# Side-chain chemistry at a helix-and-strand site on a putative Se/S carrier protein

A site built from a helix and a neighbouring strand poses a mixed chemical problem. Nonpolar side chains lie among charged ones and backbone groups, so a binder must cover the first without leaving the others stripped of water and unpaired. Here the site belonged to a putative Se/S carrier protein-like domain-containing protein from Bacillota, and the binder was a nanobody. All structures and binding outcomes came from a prediction model, and none was measured experimentally.

Target sequence: MCFYVSSVTNAMRGKAVLEQNRICSYISRSTDDTIKNGCGYCLLVTSDFEKAEALLRSVGIRIRGSKQMNDAL

Starting nanobody: QVQLQESGGGLVQAGDSLRLSCTTSGSPLSNLAMGWFRQAPGEEREFGASILWSGDTYYADSVKGRFTISRDNAKNTVYLQMNSLKAEDTAVYYCAALEEVSYNRNRPKMYWGQGTQVTVSS

Co-folded model of the target and the binder:
Amino acid sequence: MCFYVSSVTNAMRGKAVLEQNRICSYISRSTDDTIKNGCGYCLLVTSDFEKAEALLRSVGIRIRGSKQMNDAL
Amino acid sequence: QVQLQESGGGLVQAGDSLRLSCTTSGSPLSNLAMGWFRQAPGEEREFGASILWSGDTYYADSVKGRFTISRDNAKNTVYLQMNSLKAEDTAVYYCAALEEVSYNRNRPKMYWGQGTQVTVSS
Repeated sequence: MCFYVSSVTNAMRGKAVLEQNRICSYISRSTDDTIKNGCGYCLLVTSDFEKAEALLRSVGIRIRGSKQMNDAL
Repeated sequence: QVQLQESGGGLVQAGDSLRLSCTTSGSPLSNLAMGWFRQAPGEEREFGASILWSGDTYYADSVKGRFTISRDNAKNTVYLQMNSLKAEDTAVYYCAALEEVSYNRNRPKMYWGQGTQVTVSS
């Protein structure tokens, strides 16, 4: 599951809160074309998606959208 | 590989000021987004401040107006100036870096320092 955030700062905040709660995550650029949103980032979460979303919102991180990733790389 | 080392922590009294430093190696600061996080005993690690590649800065509401993040690219050092310190600012302060995406990867790596203790007594 990819959770889209609007800034590098929110990507860093999101990874920090997820790691503190033992949820594995990766920061990735937007999976859309490389020329589209140069400031777009995704928190790629491999498990515990509902808990992860709740944690991100609980610290005030706005999630712009999410996408189910069929090949969780 | 990026390495981060915090310094400047210590014991101070409420109302005092303190400046933390974070020295980076393995990458120039111009390639890093930098941040300061803090963790009080028994609590989760909390965002404090960030400074991006552009020089733009961001702050948590709890520290806005009292803390200032800055950098010196020539010295590979990021600073956190903490003014009007309160007992609730007592925490281990961690420097963090997000590496700019390298040539064939879309997954920038995030690095952490070992932390520096700040204790504010009343």

Numbering runs sequentially along each chain and follows no antibody scheme. Initially, the nanobody's framework and CDR2 lay against the target's helix, from Val8 to Asn21, while CDR3 reached both the helix and the strand around Ile27. Each design was made from, and compared with, the best design so far. All mutations were in the nanobody.

## The helical face and the adjoining strand

The first design combined G35K in CDR1 with L98R in CDR3. Gly35 had grazed the target's Met12, and Leu98 had packed against Met12 and Ile27. The pair was predicted to destabilize the complex severely and was discarded. No reliable binding arrangement emerged. Long, charged side chains probably suited this nonpolar patch poorly, although their effects could not be separated.

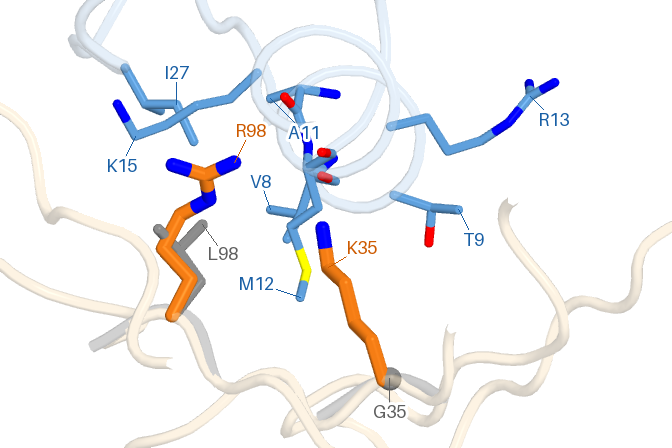
G35K and L98R, laid onto the earlier pose near the target's Met12 and Ile27, with old side chains in gray, new ones in orange and target residues in blue. Only one of the repeated predictions is pictured each time, with dashes for its possible hydrogen bonds; the text counts only contacts that most of the models share.

G35F replaced the same glycine, at the edge of Met12, with an aromatic ring. A large predicted destabilization followed, and the nanobody could not be placed with confidence. Phenylalanine is chemically compatible with methionine, so the likely difficulty was a lack of room.

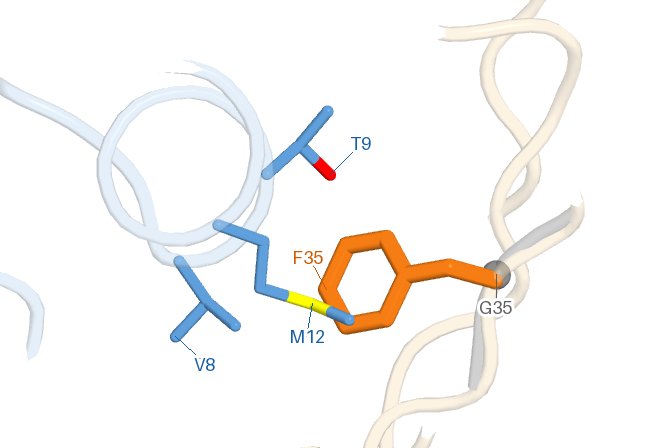
G35F, laid onto the earlier pose beside the target's Val8, Thr9 and Met12.

N106S shortened a CDR3 residue whose backbone hydrogen-bonded to the target's Ser28 and Arg29. Predicted stability was essentially unchanged, and the mutation was not kept. Serine lost the bond to Ser28 but preserved the backbone pairing with Arg29, suggesting that the asparagine side chain contributed little.

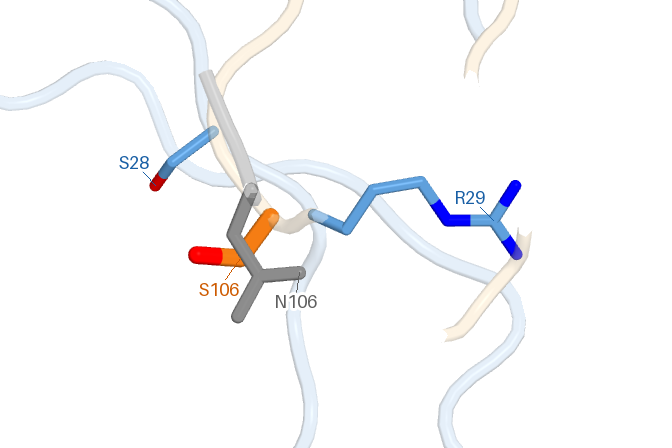
N106S beside the target's Ser28 and Arg29.

In CDR2, L52R exchanged a leucine resting on the target's Val8 for arginine. It was predicted neither to stabilize nor to destabilize the complex and was set aside. Arginine still packed on Val8, presumably through its hydrocarbon stem. The nanobody's Trp53 left Val8, while small gains elsewhere, including Glu100 against that valine, may have compensated.

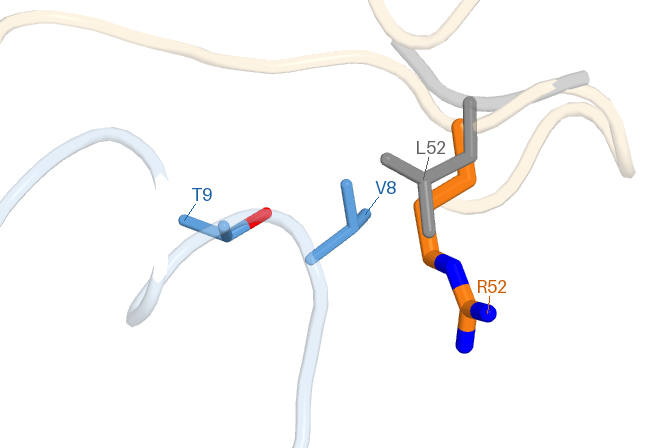
L52R beside the target's Val8 and Thr9.

G35R introduced arginine alone where glycine had skimmed Met12. This was predicted to destabilize the complex greatly, leaving no dependable model of the interface. With aromatic and charged replacements faring alike, crowding was the simplest shared explanation.

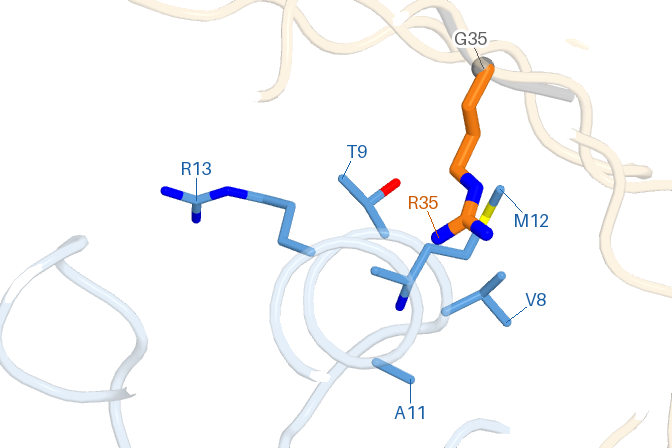
G35R, laid onto the earlier pose near the target's Val8, Thr9, Met12 and Arg13.

The nanobody's Met110, in CDR3, lay across the target's Met12 and Lys15, and M110V made it shorter and branched. The complex was predicted to be far less stable, and its geometry became uncertain. Nonpolar character was apparently insufficient: methionine's reach and flexibility may have been needed to cover both residues.

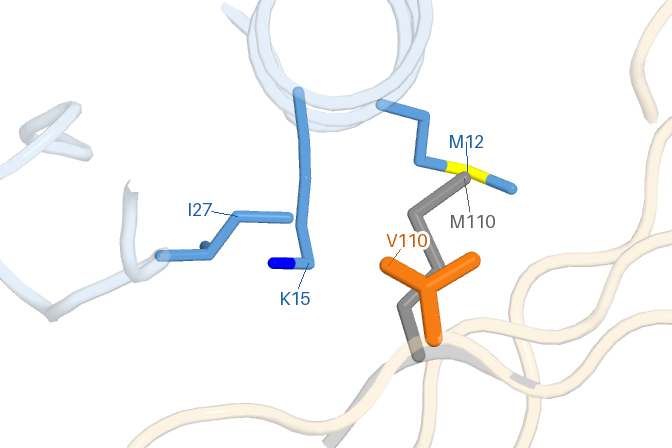
M110V, laid onto the earlier pose near the target's Met12, Lys15 and Ile27.

R107H and M110H were then made together. Arg107 had packed on the target's Ser28 and hydrogen-bonded to the backbone of Leu73, while Met110 covered Met12 and Lys15. The design was predicted to destabilize the complex strongly and gave no trustworthy arrangement. In light of M110V, losing methionine could have been enough, so the effect of R107H remained unknown.

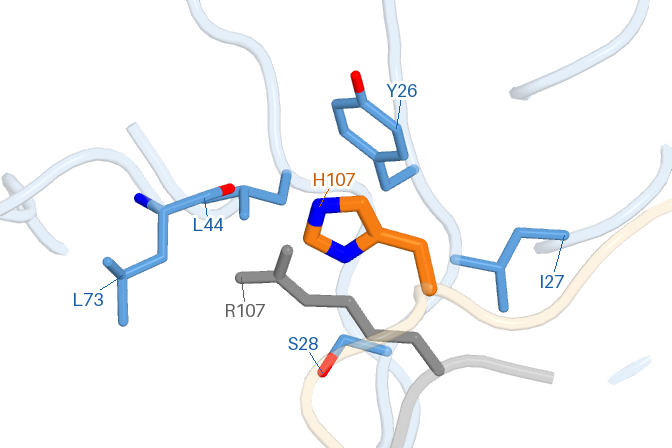
R107H, laid onto the earlier pose near the target's Tyr26, Ser28, Leu44 and Leu73.

## CDR2 and CDR3 around Thr9, Met12 and Tyr26

Y58V removed a CDR2 ring that only brushed the target's Thr9. Predicted stability stayed about level, and the starting nanobody remained the best design so far. Valine packed on Thr9, and the framework gained a hydrogen bond from Trp112 to the target's Glu19 but lost one from Glu44 to Asn21. The ring seemed dispensable.

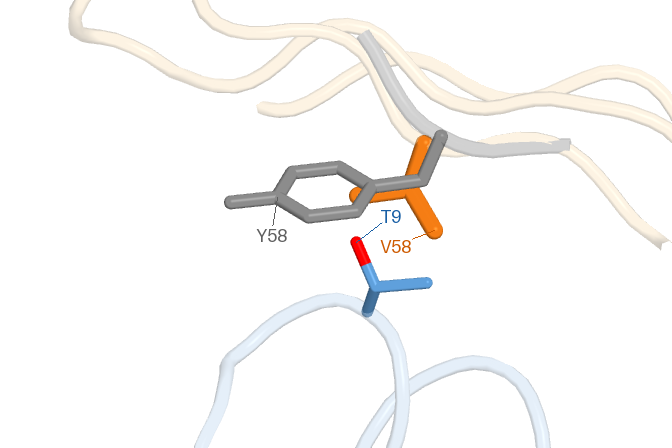
Y58V beside the target's Thr9.

L98E placed a carboxylate where leucine had bridged the target's Met12 and Ile27. A severe destabilization was predicted, with no convincing placement of the nanobody. Although the target's Lys15 was nearby, the cost of burying a charge between nonpolar side chains probably outweighed any attraction.

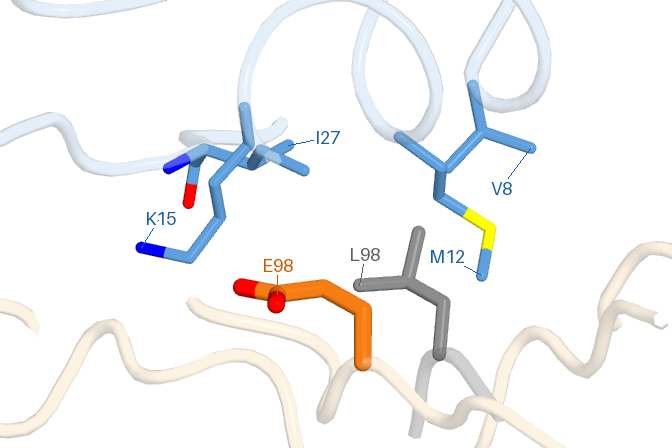
L98E near the target's Val8, Met12, Lys15 and Ile27.

S50H enlarged a CDR2 serine that hydrogen-bonded to the target's Thr9. It was predicted to destabilize the complex, though less drastically than L98E, and was dropped. The interface could not be modelled reliably. Histidine can also form hydrogen bonds, but its ring may not have fitted where a small hydroxyl had.

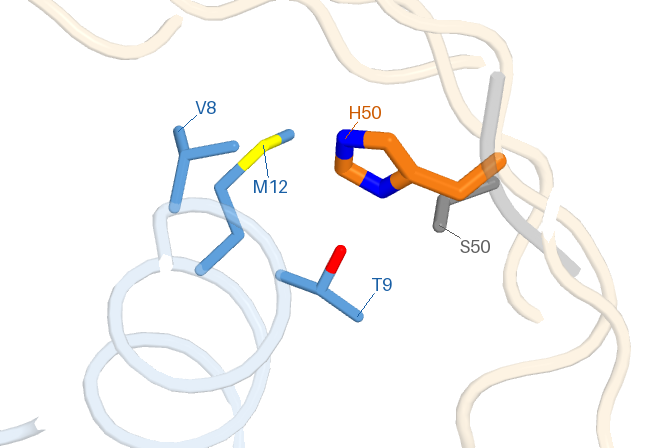
S50H near the target's Val8, Thr9 and Met12.

R107Y, made alone, replaced the arginine that contacted the target's Ser28 and Leu73. The predicted stability of the complex hardly moved, so arginine stayed. Tyrosine gave up the hydrogen bond to Leu73 and packed on Tyr26, Ser28 and Leu44, apparently trading a polar interaction for packing of similar value.

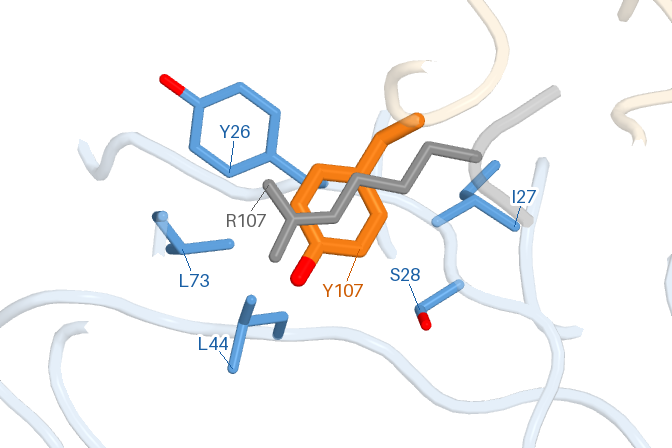
R107Y among the target's Tyr26, Ser28, Leu44 and Leu73.

W53T substituted a small residue for the CDR2 tryptophan lying on the target's Val8. This was predicted to stabilize the complex, and it became the best design so far. Threonine made no persistent contact with the target. However, the nanobody's Ser50 and Tyr58 now packed on Thr9 and its Arg45 backbone hydrogen-bonded to Gln20, while the Glu44 bond to Asn21 was lost. Removing the bulky ring may have let the nanobody settle more closely along the helix.

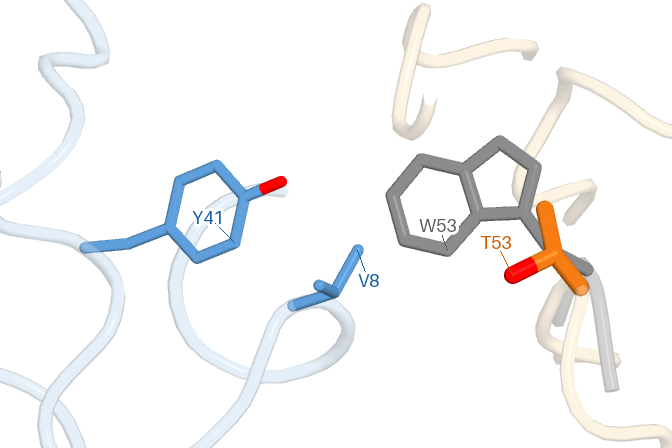
W53T near the target's Val8 and Tyr41.

With W53T in place, Y58I altered the tyrosine now packed on Thr9. No appreciable change in stability was predicted, and tyrosine was retained. Isoleucine held the same contact, although Ser50 ceased to pack there. As with valine, an aliphatic side chain seemed to serve as well as the ring.

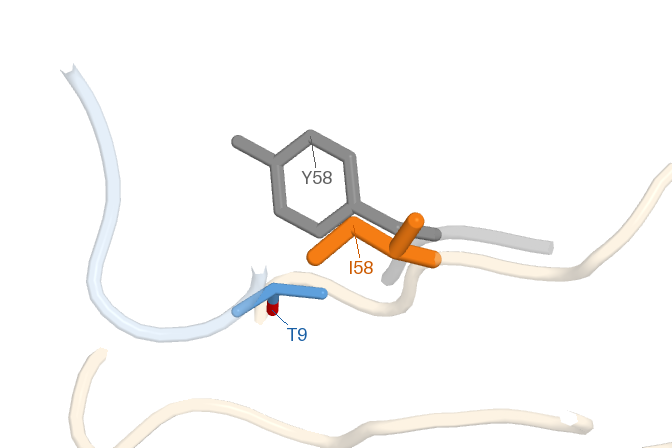
Y58I beside the target's Thr9.

## The strand edge and its surroundings

N106P and P108L together moved a proline within CDR3. Asn106 had paired its backbone with that of the target's Arg29, and Pro108 had packed on Ile27 and Arg29. The combination was predicted to stabilize the complex and was carried forward. Pro106 touched the strand only lightly, but Leu108 formed a backbone hydrogen bond with Ile27 and packed on Ile27 and Tyr41, while the nanobody's Arg107 came to rest on Tyr26. Leucine has the backbone NH that proline lacks, which plausibly allowed the new pairing, and Pro106 may have stiffened the loop. Neither mutation was tested alone.

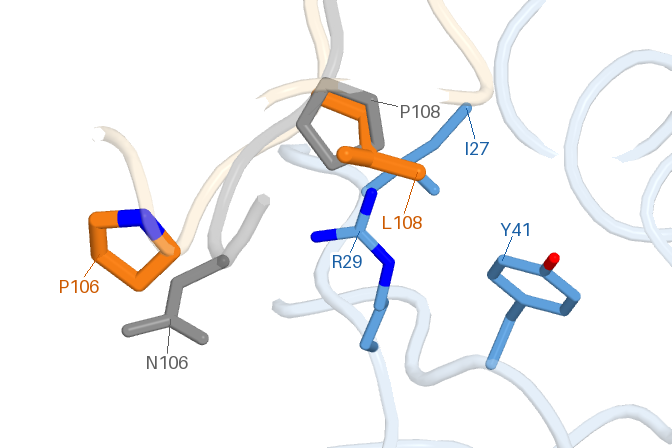
N106P and P108L beside the target's Ile27, Arg29 and Tyr41.

Y58D put an acidic residue in place of the tyrosine packed on Thr9. It was predicted to be roughly neutral for the complex and was not adopted. Aspartate made only slight contact with Thr9, and the nanobody's Trp112 gained a hydrogen bond to Glu19. Such tolerance suggested that position 58 was peripheral.

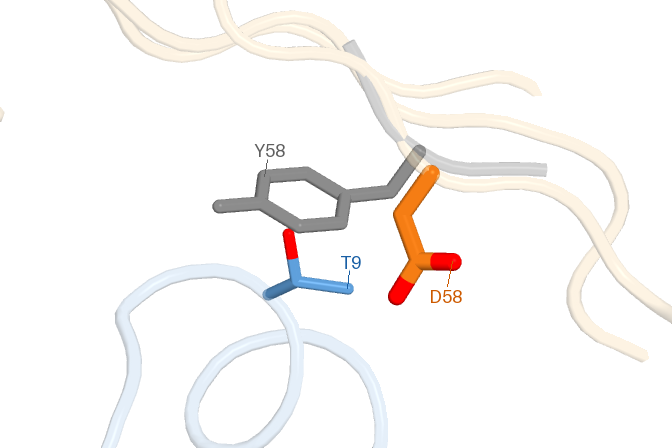
Y58D beside the target's Thr9.

V101E introduced a negative charge at a CDR3 position that just reached the target's Arg29. The complex was predicted to be about as stable as before, and valine was kept. Glutamate remained in marginal contact and formed no salt bridge, perhaps because both charges were well served by water.

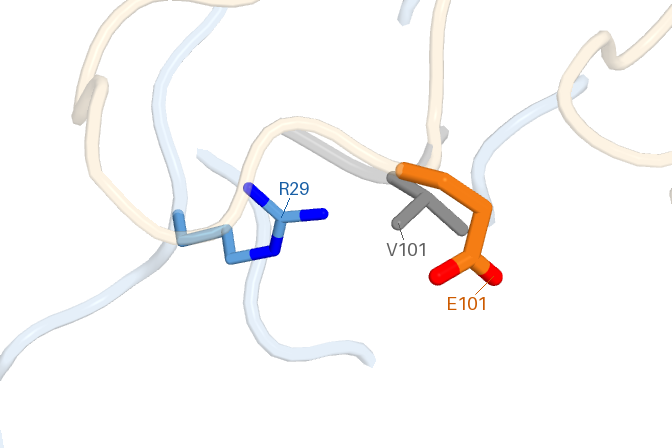
V101E near the target's Arg29.

G35P tested proline at the glycine bordering the target's Met12. It was predicted to destabilize the complex heavily, and no credible bound arrangement remained. Even this compact residue may have been too large, and its constrained backbone could also have disturbed the nanobody's own strand.

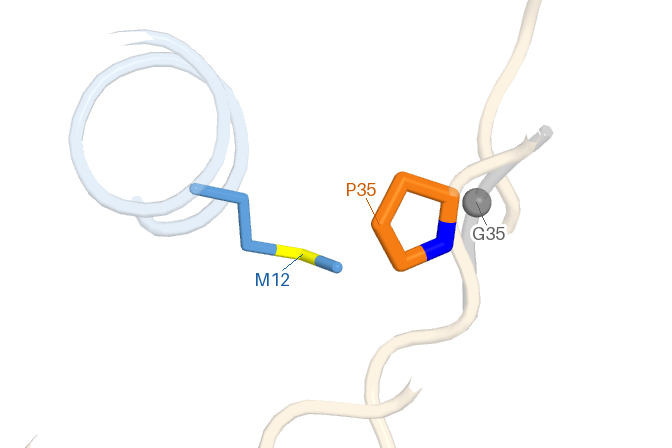
G35P, laid onto the earlier pose beside the target's Met12.

R107W replaced the arginine that by now rested on the target's Tyr26. The mutation was predicted to stabilize the complex and joined the best design so far. Tryptophan packed on Tyr26 and Leu73. Elsewhere, the nanobody's Ala33 and Leu98 reached Val8, and Glu100 left Val8 and hydrogen-bonded to Tyr41. The broad indole probably covered Tyr26 well. Tyrosine had been neutral here, but with different neighbours in the loop, so ring size alone could not be credited.

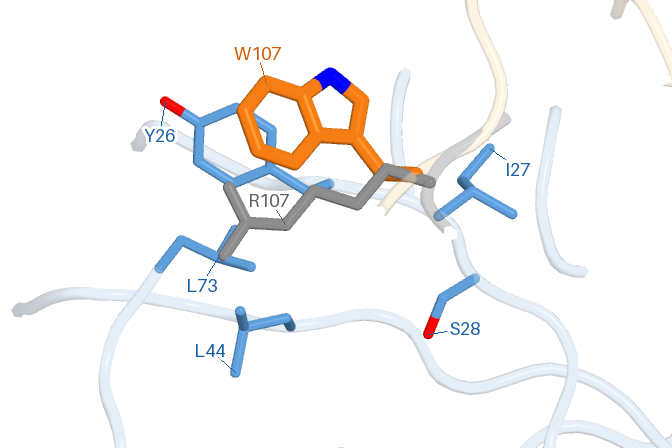
R107W among the target's Tyr26, Ile27, Ser28, Leu44 and Leu73.

E100M removed the charge from a CDR3 residue that hydrogen-bonded to the target's Tyr41 and, through its backbone, to Arg29. A further stabilization was predicted, and the mutation was kept. Methionine preserved the backbone bond and packed on Val8 and Tyr41, while Ala33 and Leu98 withdrew from Val8 and Leu108 from Tyr41. It probably filled this space without the cost of partly burying a carboxylate.

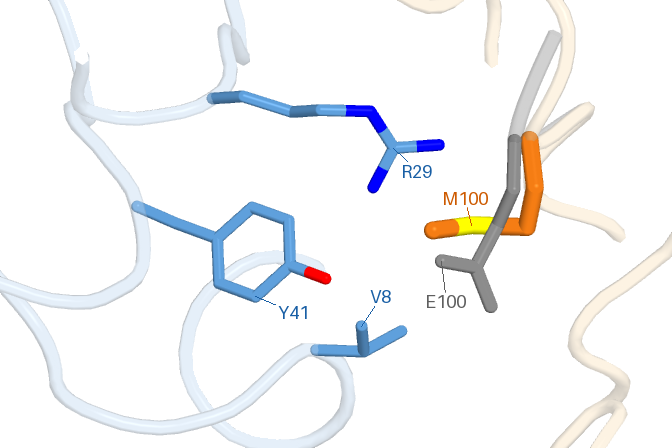
E100M among the target's Val8, Arg29 and Tyr41.

## The assembled complex

The best design overall carried W53T, E100M, N106P, R107W and P108L. It was predicted to form a far more stable complex than the starting nanobody, with a confidently modelled interface.

Final nanobody: QVQLQESGGGLVQAGDSLRLSCTTSGSPLSNLAMGWFRQAPGEEREFGASILTSGDTYYADSVKGRFTISRDNAKNTVYLQMNSLKAEDTAVYYCAALEMVSYNRPWLKMYWGQGTQVTVSS

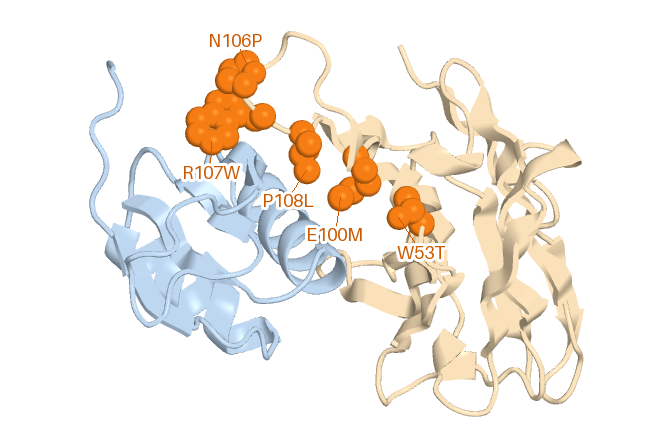
The whole final complex, with the target in pale blue, the nanobody in pale orange and the side chains that differ from the start as orange spheres.

## What this target wants from a binder

The predictions favored close, nonpolar coverage of the target's Met12, with the nanobody's Leu98 bridging to Ile27 and Met110 extending to Lys15. Along the helix, the framework's Phe37, Phe47 and Trp112 packed on Thr9, Arg13 and Ala16, with hydrogen bonds from Trp112 to Glu19 and Glu44 to Asn21, although none of these positions was varied.

At the strand, the predictions favored backbone hydrogen bonds from the nanobody's positions 108 and 100 to the target's Ile27 and Arg29. The preferred side chains were leucine at 108 together with proline at 106, tryptophan at 107 against Tyr26, and methionine at 100 between Val8 and Tyr41. Positions 52, 58 and 101 accepted charged residues without predicted benefit.

Small residues were favored elsewhere in the nanobody: glycine at 35, serine at 50 to hydrogen-bond with the target's Thr9, and threonine rather than tryptophan at 53. The changes to avoid, on these predictions, were any replacement of Gly35, a bulky ring at 50, a charge at 98, and the loss of the long, flexible methionine at 110.